Nanobody against a TadE-like protein: what each substitution did at the interface

The target is a TadE-like protein from Actinopolymorpha pittospori, possibly one domain of the full protein. Proteins of this family are associated with the machinery that builds Tad pili on bacteria.

Target sequence: MVTLGMVWVVTAMTLQARCADAARDTARALARGESVLDSEADGRRSAPPGAHIAVGRGGGVATVEVRVDARPAWPVLAHLPPVTVSGRAVVALEPGTP

The site combines a helix and a neighbouring strand. The helix offers V36 and L37, which are greasy, and E40, which is acidic. The strand runs through H52, I53, A54, V55, G56 and R57, with T63 and E65 close by. So there is a hydrophobic middle with a positive charge at R57 and a negative one at E40.

The binder is a nanobody, numbered here sequentially along the chain.

Starting binder sequence: QVQLQESGGGLVQPGGSLRLSCAASGRTFSTSSMGWFRQAPGKGREFVASIGTDDDDTDYTDSVKGRFTISRDNAKNTMYLQMNNLKPEDTATYYCARNEGGWYVVRPDDADHWGQGTQVTVSS

The predicted pose of the binder on its target:
């Protein structure tokens, strides 16, 4: 029973790492000059199913936040409240054209 | 309490133009991101265009690029969608959407507030 709780913690940490990877992938696409819509699609490939990808700009940087609500799949843990896990990336946006 | 009010919809012939307006209430318009979505009968809401807090910070769905132009006037707390060269496929209810935190509105889940919708019908 304790081992299942530890598996859930590791699972949540893995989901957070995927959110961070998706945020970074989205941010890199924005830095390449892709639109917000296309950049979100690029990051979606790394994101957990059902994750929300949010993009904003300010102060010369773009901020990407990826979050997902997760709950244990195991019946014995199904009564635990869901957790929101998230990852964030920031990328500098400079006007640069050939 | 109505926070977003769309206007400017109507019936137009193919190839025609309409200009939609979305009047927003509240002190945070200039720091909000805004967007337009549309919903045809029997379908989900589809992203049309978004605008960030900067008025040149825009994005469009592929089917409207070159025909629709989103803009904002922070002095009037109003967002606009200029729709040119309208096609029957553009027939839908058009919704204004807002994120007060400044996050871009490109998916329905990004929006904090929605308008009630304005009907656009393109038919010969």
């Amino acid at each position: 029973m304790v081992t299942l709780g530890m598996v859930w913690v590791v699972t949540a940490m893995t989901l957070q790492a995927r959110c961070a990877d998706a945020a970074r992938d989205t941010a890199r696409a924005l830095a390449r000059g892709e639109s917000v819509l296309d950049s979100e699609a690029d990051g979606r490939r790394s994101a957990p199913p059902g994750a929300h990808i949010a993009v904003g700009r300010g102060g010369g940087v773009a901020t990407v936040e990826v979050r997902v609500d997760a709950r244990p799949a195991w019946p014995v843990l199904a009564h635990l409240p869901p957790v929101t896990v998230s990852g964030r990336a920031v990328v500098a946006l400079e006007p640069g054209t050939p | 309490q109505v926070q977003l009010q769309e206007s400017g919809g109507g019936l137009v012939q193919p190839g025609g133009s309409l200009r939609l307006s979305c009047a927003a209430s509240g002190r945070t318009f200039s720091t909000s991101s805004m967007g337009w979505f549309r919903q045809a009968p029997g379908k989900g809401r589809e992203f049309v265009a978004s605008i960030g807090t900067d008025d040149d910070d825009t994005d469009y769905t592929d089917s409207v690029k070159g025909r629709f132009t989103i803009s904002r006037d922070n002095a009037k707390n109003t967002m606009y969608l200029q729709m040119n060269n309208l096609k029957p496929e553009d027939t839908a209810t058009y919704y204004c959407a807002r994120n007060e935190g400044g996050w871009y509105v490109v998916r329905p889940d990004d929006a904090d507030h929605w308008g009630q919708g304005t009907q656009v019908t393109v038919s010969s």

Both the structures and the binding outcomes below were produced by a structure prediction model; nothing was measured.

In the starting design, CDR3 did most of the work. W103 lay over the target's A54, V55, G56 and T63, Y104 sat against V36, V55, G56 and R57, V106 touched V36, and R107 formed a salt bridge with E40. From CDR2, D57 paired with the target's R57 and D59 hydrogen-bonded to the backbone of V36 and L37. Framework F47 rested on L37. This was the first reference.

The first mutant was Y104V/R107D. Y104 contacted V36, V55, G56 and R57, with a side-chain hydrogen bond to R57 and a backbone one to V55. R107 held its salt bridge to E40, with the target's like-charged R44 nearby. Computed binding was essentially unchanged, so the reference stayed. V104 kept V36, V55 and the backbone bond but lost R57, while D107 moved to H52. Binder D59 also picked up L37, which may have offset some of the losses.

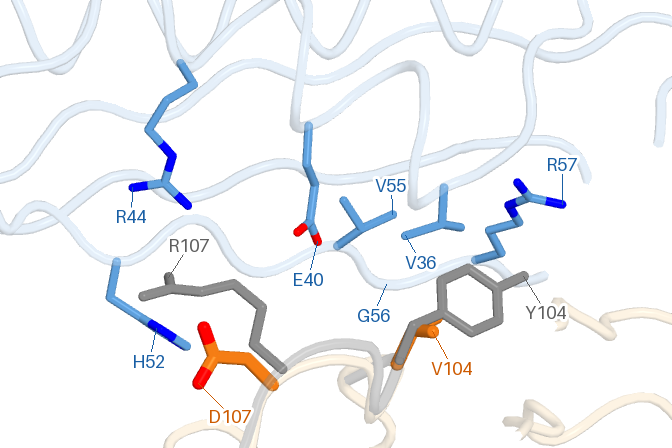
Close-up of Y104V/R107D, with the old side chains in gray, the new ones in orange and target residues including V36, E40, H52, V55 and R57 in blue. Each close-up shows one of several predicted models, with close polar atoms joined by dashes; the text counts only contacts that most of the models share.

Next came Y104W/D110G, again on the starting design. Y104 had the contacts just described; D110 hydrogen-bonded to H52 but also sat near E40, a like charge. The mutant was inferior by the score and was dropped. The model gave no reliable placement for either new residue. Glycine has no side chain to offer the target, which may have contributed, but the two changes can't be separated.

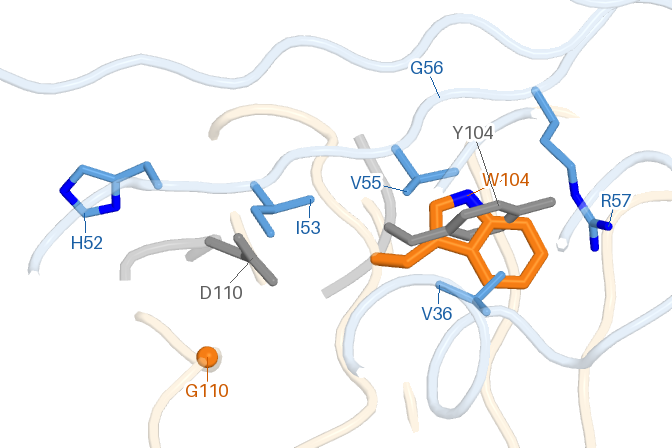
Close-up of Y104W/D110G, with target residues V36, H52, I53, V55, G56 and R57.

D59K/D110G replaced the CDR2 aspartate that hydrogen-bonded to the backbone of V36 and L37, along with the same D110. The pair was predicted to destabilize the complex, and the reference held. Neither residue was placed with confidence. Lysine brings positive charge to a loop that already faces the target's basic R57, a plausible handicap.

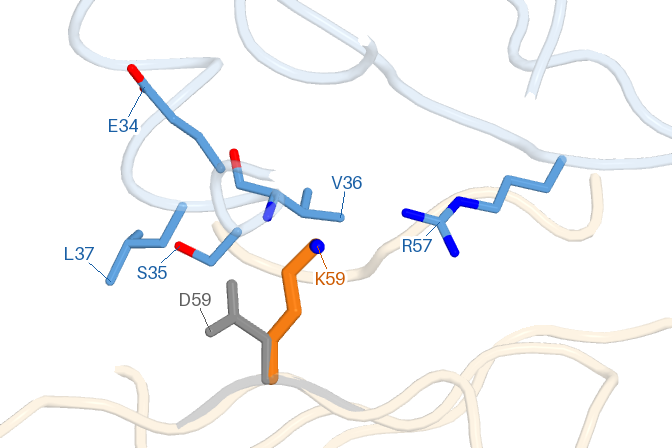
Close-up of D59K laid onto the earlier design's pose, with target residues E34, S35, V36, L37 and R57.

G102T/D109S changed two CDR3 positions with little to lose: G102 had no lasting contact with the target, and D109 only grazed H52. Even so, the modelled interaction got weaker, and the mutant was not kept. With no dependable pose for the new side chains, the contacts don't explain the drop. The extra bulk at 102 is one possibility.

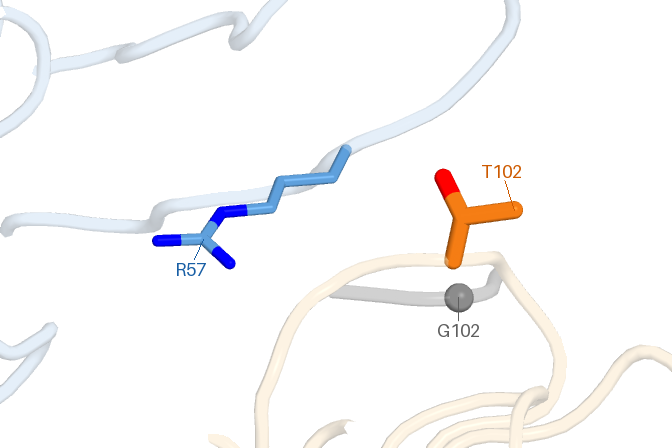
Close-up of G102T, with target residue R57.

Y104M/R107L took away the tyrosine's hydrogen bond to R57 and the arginine's salt bridge to E40. By the score it was level with the reference, which therefore remained in place. M104 still covered V36, V55 and R57 and kept the backbone bond to V55; L107 settled on L37, and D59 gained S35 and V36. Added hydrophobic contact probably made up for the lost polar ones.

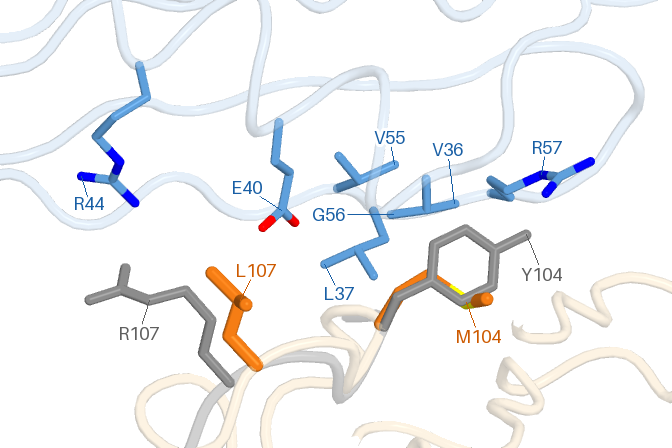
Close-up of Y104M/R107L, with target residues V36, L37, E40, R44, V55, G56 and R57.

W103I/D109Q went to the tryptophan spread over A54, V55, G56 and T63, and again to D109 at the edge of H52. Computed binding went down, and the substitutions were discarded. The model was unsure where both new residues belonged. Isoleucine is smaller and lacks the aromatic surface, so it likely covers less of the strand, although D109Q may share the blame.

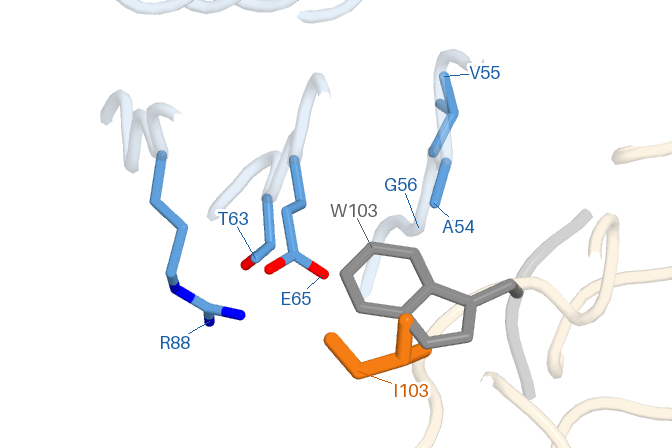
Close-up of W103I, with target residues A54, V55, G56, T63, E65 and R88.

D57E/D110Q kept the charge at 57, where D57 formed a salt bridge with the target's R57, and removed it at 110, where D110 bonded to H52 near E40. This mutant was also inferior by the score, and the reference stood. Neither side chain had a trustworthy position. Glutamate is only one carbon longer than aspartate, so lost charge can't be the problem at 57; the cause remains open.

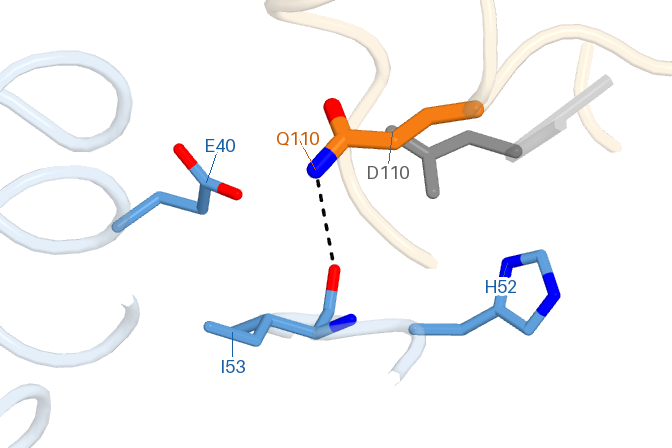
Close-up of D110Q, with target residues E40, H52 and I53.

G102A/D110G paired the smallest possible enlargement of G102, which had no steady contact, with the loss of D110's side chain. The complex was predicted to be less stable, and neither change was carried forward. The pose was again uncertain at both positions. Removing all side-chain contact at 110 could explain it, but G102A can't be cleared.

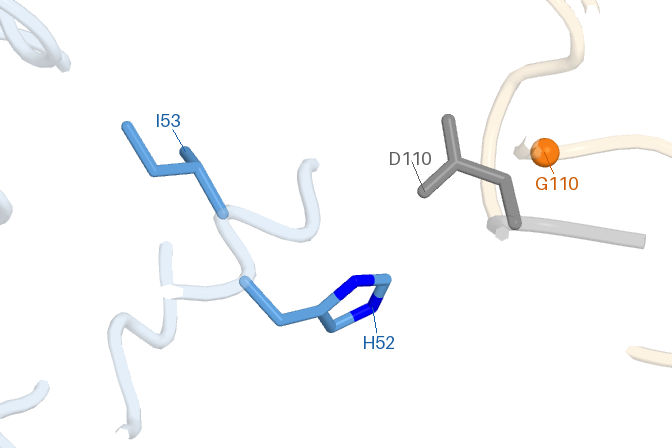
Close-up of D110G, with target residues H52 and I53.

D57H/Y104E gave up the D57 salt bridge to the target's R57 and the tyrosine's contacts with V36, V55, G56 and R57. Here computed binding went up, and both substitutions were carried into a new reference. E104 kept the backbone bond to V55 and gained a salt bridge to R57, plus a side-chain hydrogen bond to that residue's backbone. H57 lay against R57, and D59 now formed a salt bridge with it too. R107 lost some packing on E40. The likely benefit is acidic charge placed against a basic residue, though the pair was only tested together.

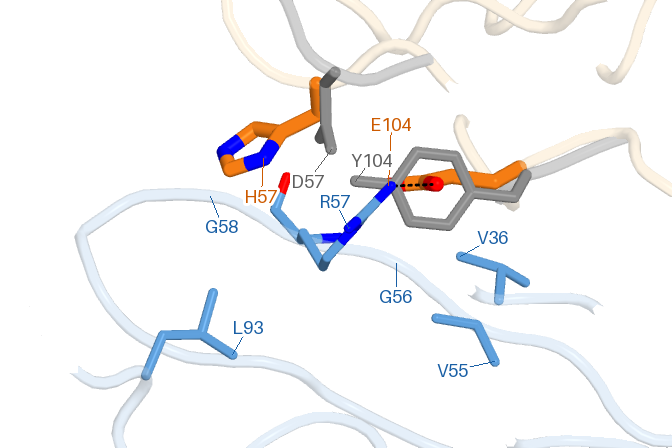
Close-up of D57H/Y104E, with target residues V36, V55, G56, R57, G58 and L93.

W103T/V106L was built on that new reference, where W103 also reached E65 and V106 touched V36 and L37. The modelled interaction became much weaker, and the reference was unchanged. Neither replacement was placed convincingly. Threonine is far smaller than tryptophan and can't cover the same surface, which probably accounts for part of the fall.

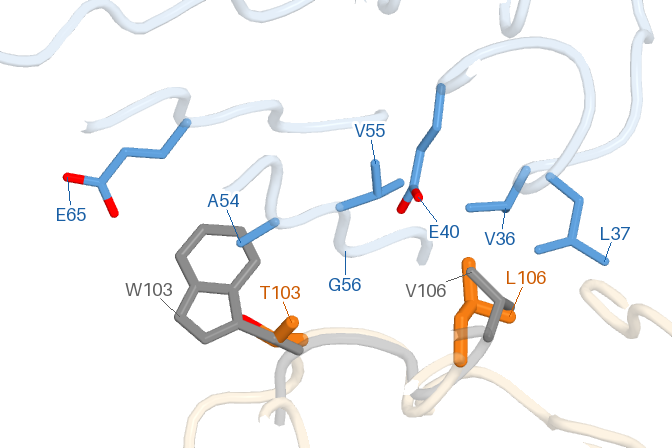
Close-up of W103T/V106L, with target residues V36, L37, E40, A54, V55, G56 and E65.

G102V/D109R altered a glycine that just brushed G56 and an aspartate that just brushed H52. The mutant scored worse than the reference and was rejected. Oddly, the contacts grew: V102 lightly touched V55 and G56, and R109 lay on H52. They don't explain the result, though bulk at 102 is again a candidate.

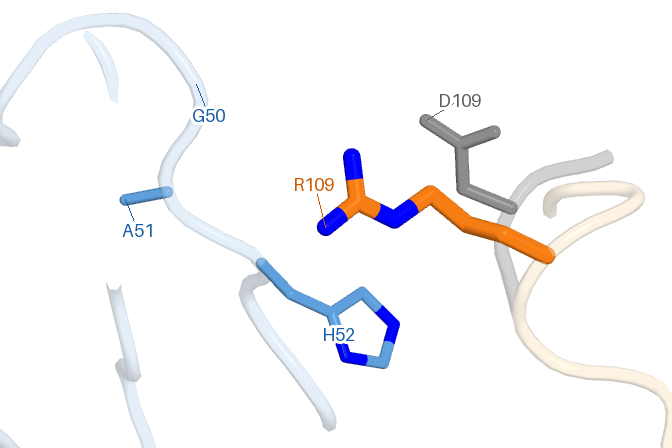
Close-up of D109R, with target residues G50, A51 and H52.

H57Q/D109S replaced the histidine resting on the target's R57 and the same D109. Predicted binding dropped, so H57 and D109 stayed. Q57 still touched R57 and added a hydrogen bond to its backbone, but E104 lost its own bond to that backbone, and S109 had no steady contact. The gain at 57 may simply have been cancelled.

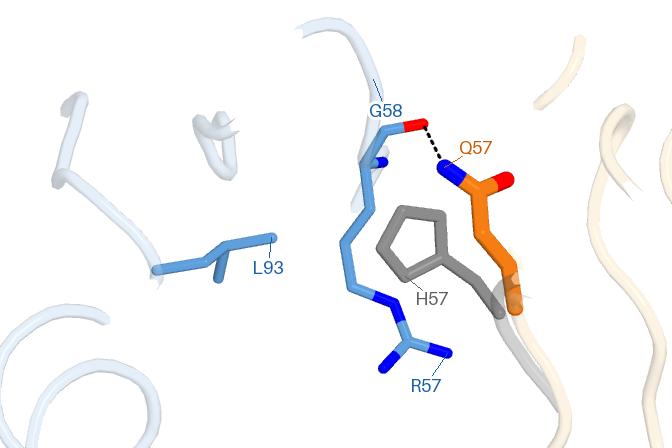
Close-up of H57Q, with target residues R57, G58 and L93.

H57I/W103Y changed that histidine again, plus the tryptophan over A54, V55, G56, T63 and E65. It was predicted to weaken the complex and went no further. I57 still packed against R57, but Y103 reached only A54 and V55, and D59 lost its salt bridge to R57. Tyrosine's smaller ring system probably covers less of the strand.

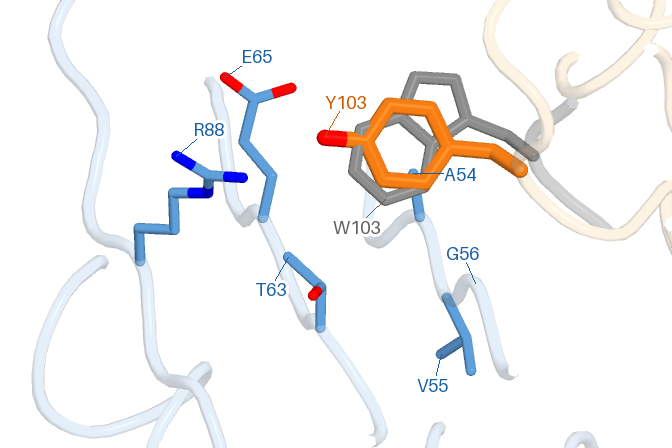
Close-up of W103Y, with target residues A54, V55, G56, T63, E65 and R88.

V106Y/D110F exchanged a valine on V36 and L37, and an aspartate that bonded to H52 while sitting close to E40. This mutant was superior by the score, and both substitutions joined the reference. Y106 covered V36, E40 and V55 and formed a side-chain hydrogen bond to the backbone of I53; F110 lay on I53 and A54. Larger aromatic surfaces against greasy residues probably helped, but the shares of the two are unknown.

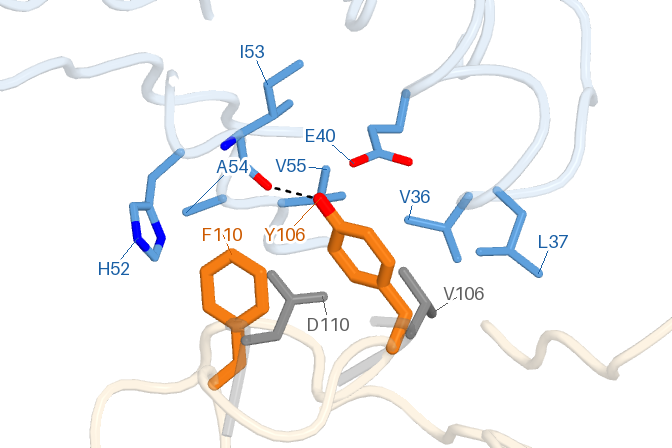
Close-up of V106Y/D110F, with target residues V36, L37, E40, H52, I53, A54 and V55.

Y106F/F110L trimmed both newcomers: Y106 lost only its hydroxyl, and with it the hydrogen bond to the I53 backbone, while F110 on I53 and A54 lost its ring. Computed binding fell sharply, and the reference kept Y106 and F110. The model found no settled pose for either. The lost hydrogen bond and lost aromatic surface both fit, and can't be told apart here.

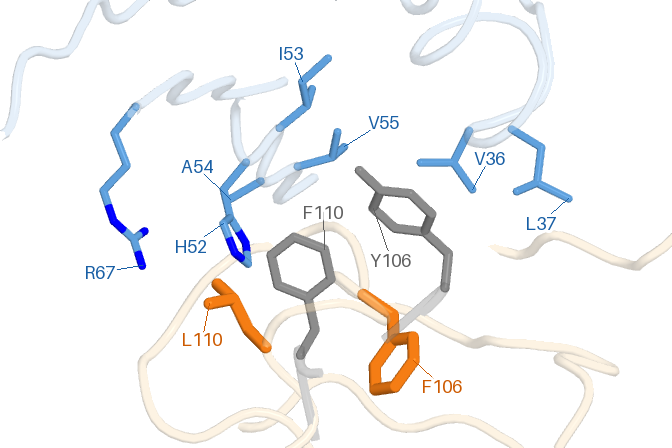
Close-up of Y106F/F110L laid onto the earlier design's pose, with target residues V36, L37, H52, I53, A54, V55 and R67.

T58I/E104H involved a threonine that lightly touched the target's R57 and the glutamate holding its salt bridge to R57. The mutant was predicted to bind far more weakly and was set aside. H104 kept the backbone bond to V55 and hydrogen-bonded to R57, but the salt bridge was gone. I58 made only light contact with R57 and P98. Losing the negative charge opposite R57 is the likeliest reason.

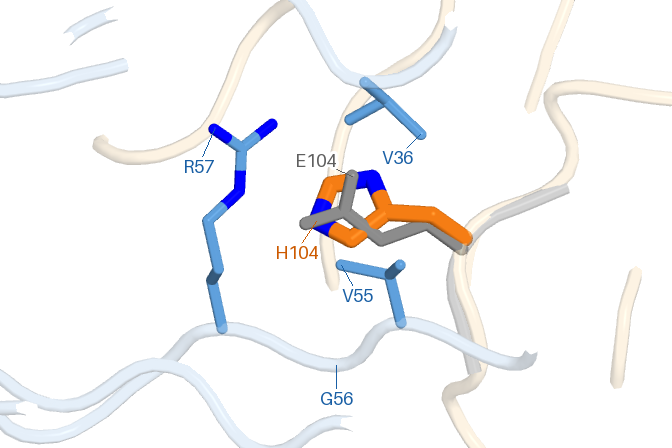
Close-up of E104H, with target residues V36, V55, G56 and R57.

G52A/D109M changed a CDR2 glycine with no steady contact and the D109 that barely met H52. The modelled interaction got stronger, and both substitutions were adopted. A52 now touched the target's R57 and M109 lay on H52, while E104 gained G56 and Y106 gained L37. More nonpolar contact is the probable reason, shared in unknown proportion.

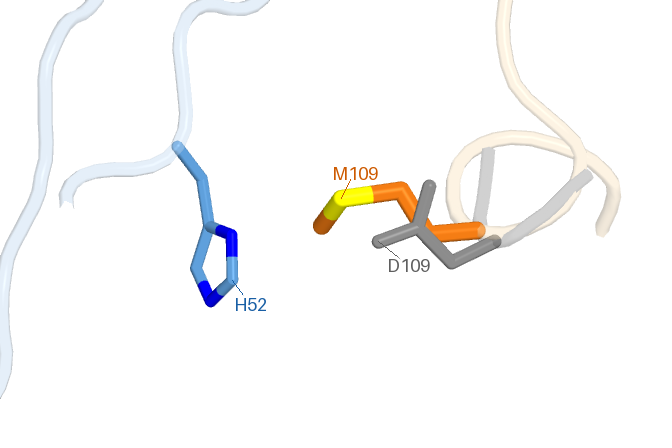
Close-up of D109M, with target residue H52.

That last mutant was the best overall, carrying G52A, D57H, Y104E, V106Y, D109M and D110F. Its computed binding was far better than the starting design's, with a confidently modelled interface.

Final binder sequence: QVQLQESGGGLVQPGGSLRLSCAASGRTFSTSSMGWFRQAPGKGREFVASIATDDDHTDYTDSVKGRFTISRDNAKNTMYLQMNNLKPEDTATYYCARNEGGWEVYRPMFADHWGQGTQVTVSS

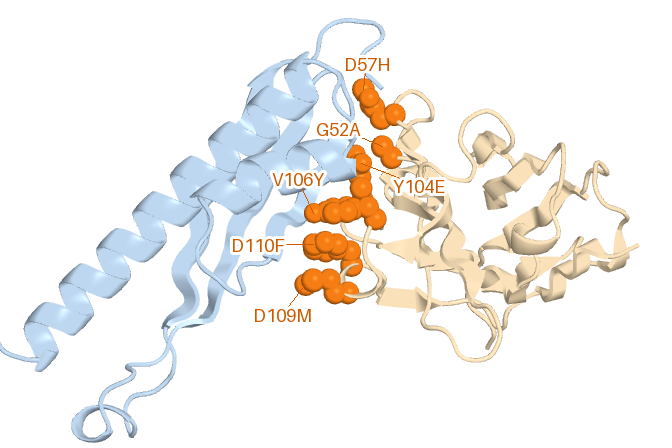
The whole final complex, with the target in pale blue, the binder in pale orange and the side chains that differ from the start as orange spheres.

As for what this target wants, the predictions favor acidic side chains facing its R57: glutamate at 104 and aspartate at 59. Valine and methionine at 104 only matched the original tyrosine, and histidine there came with a large loss. Histidine at 57 and alanine at 52 add contact with R57; glutamate, glutamine and isoleucine at 57 all appeared in weaker pairs.

Over the strand, the predictions favor a large aromatic at 103, where tryptophan outlasted isoleucine, threonine and tyrosine. They also favor tyrosine at 106, with its hydroxyl, and phenylalanine at 110 rather than aspartate, glycine, glutamine or leucine. At 109, methionine against H52 did better than aspartate, while serine, glutamine and arginine came with losses. R107 pairs with E40 but looks replaceable, since two mutants without it held level in the starting design. F47 on L37 was never tested.

Avoid enlarging G102, putting lysine at 59 or shrinking the aromatics. Because every mutant changed two positions, treat each of these as a lean, not a proven single effect.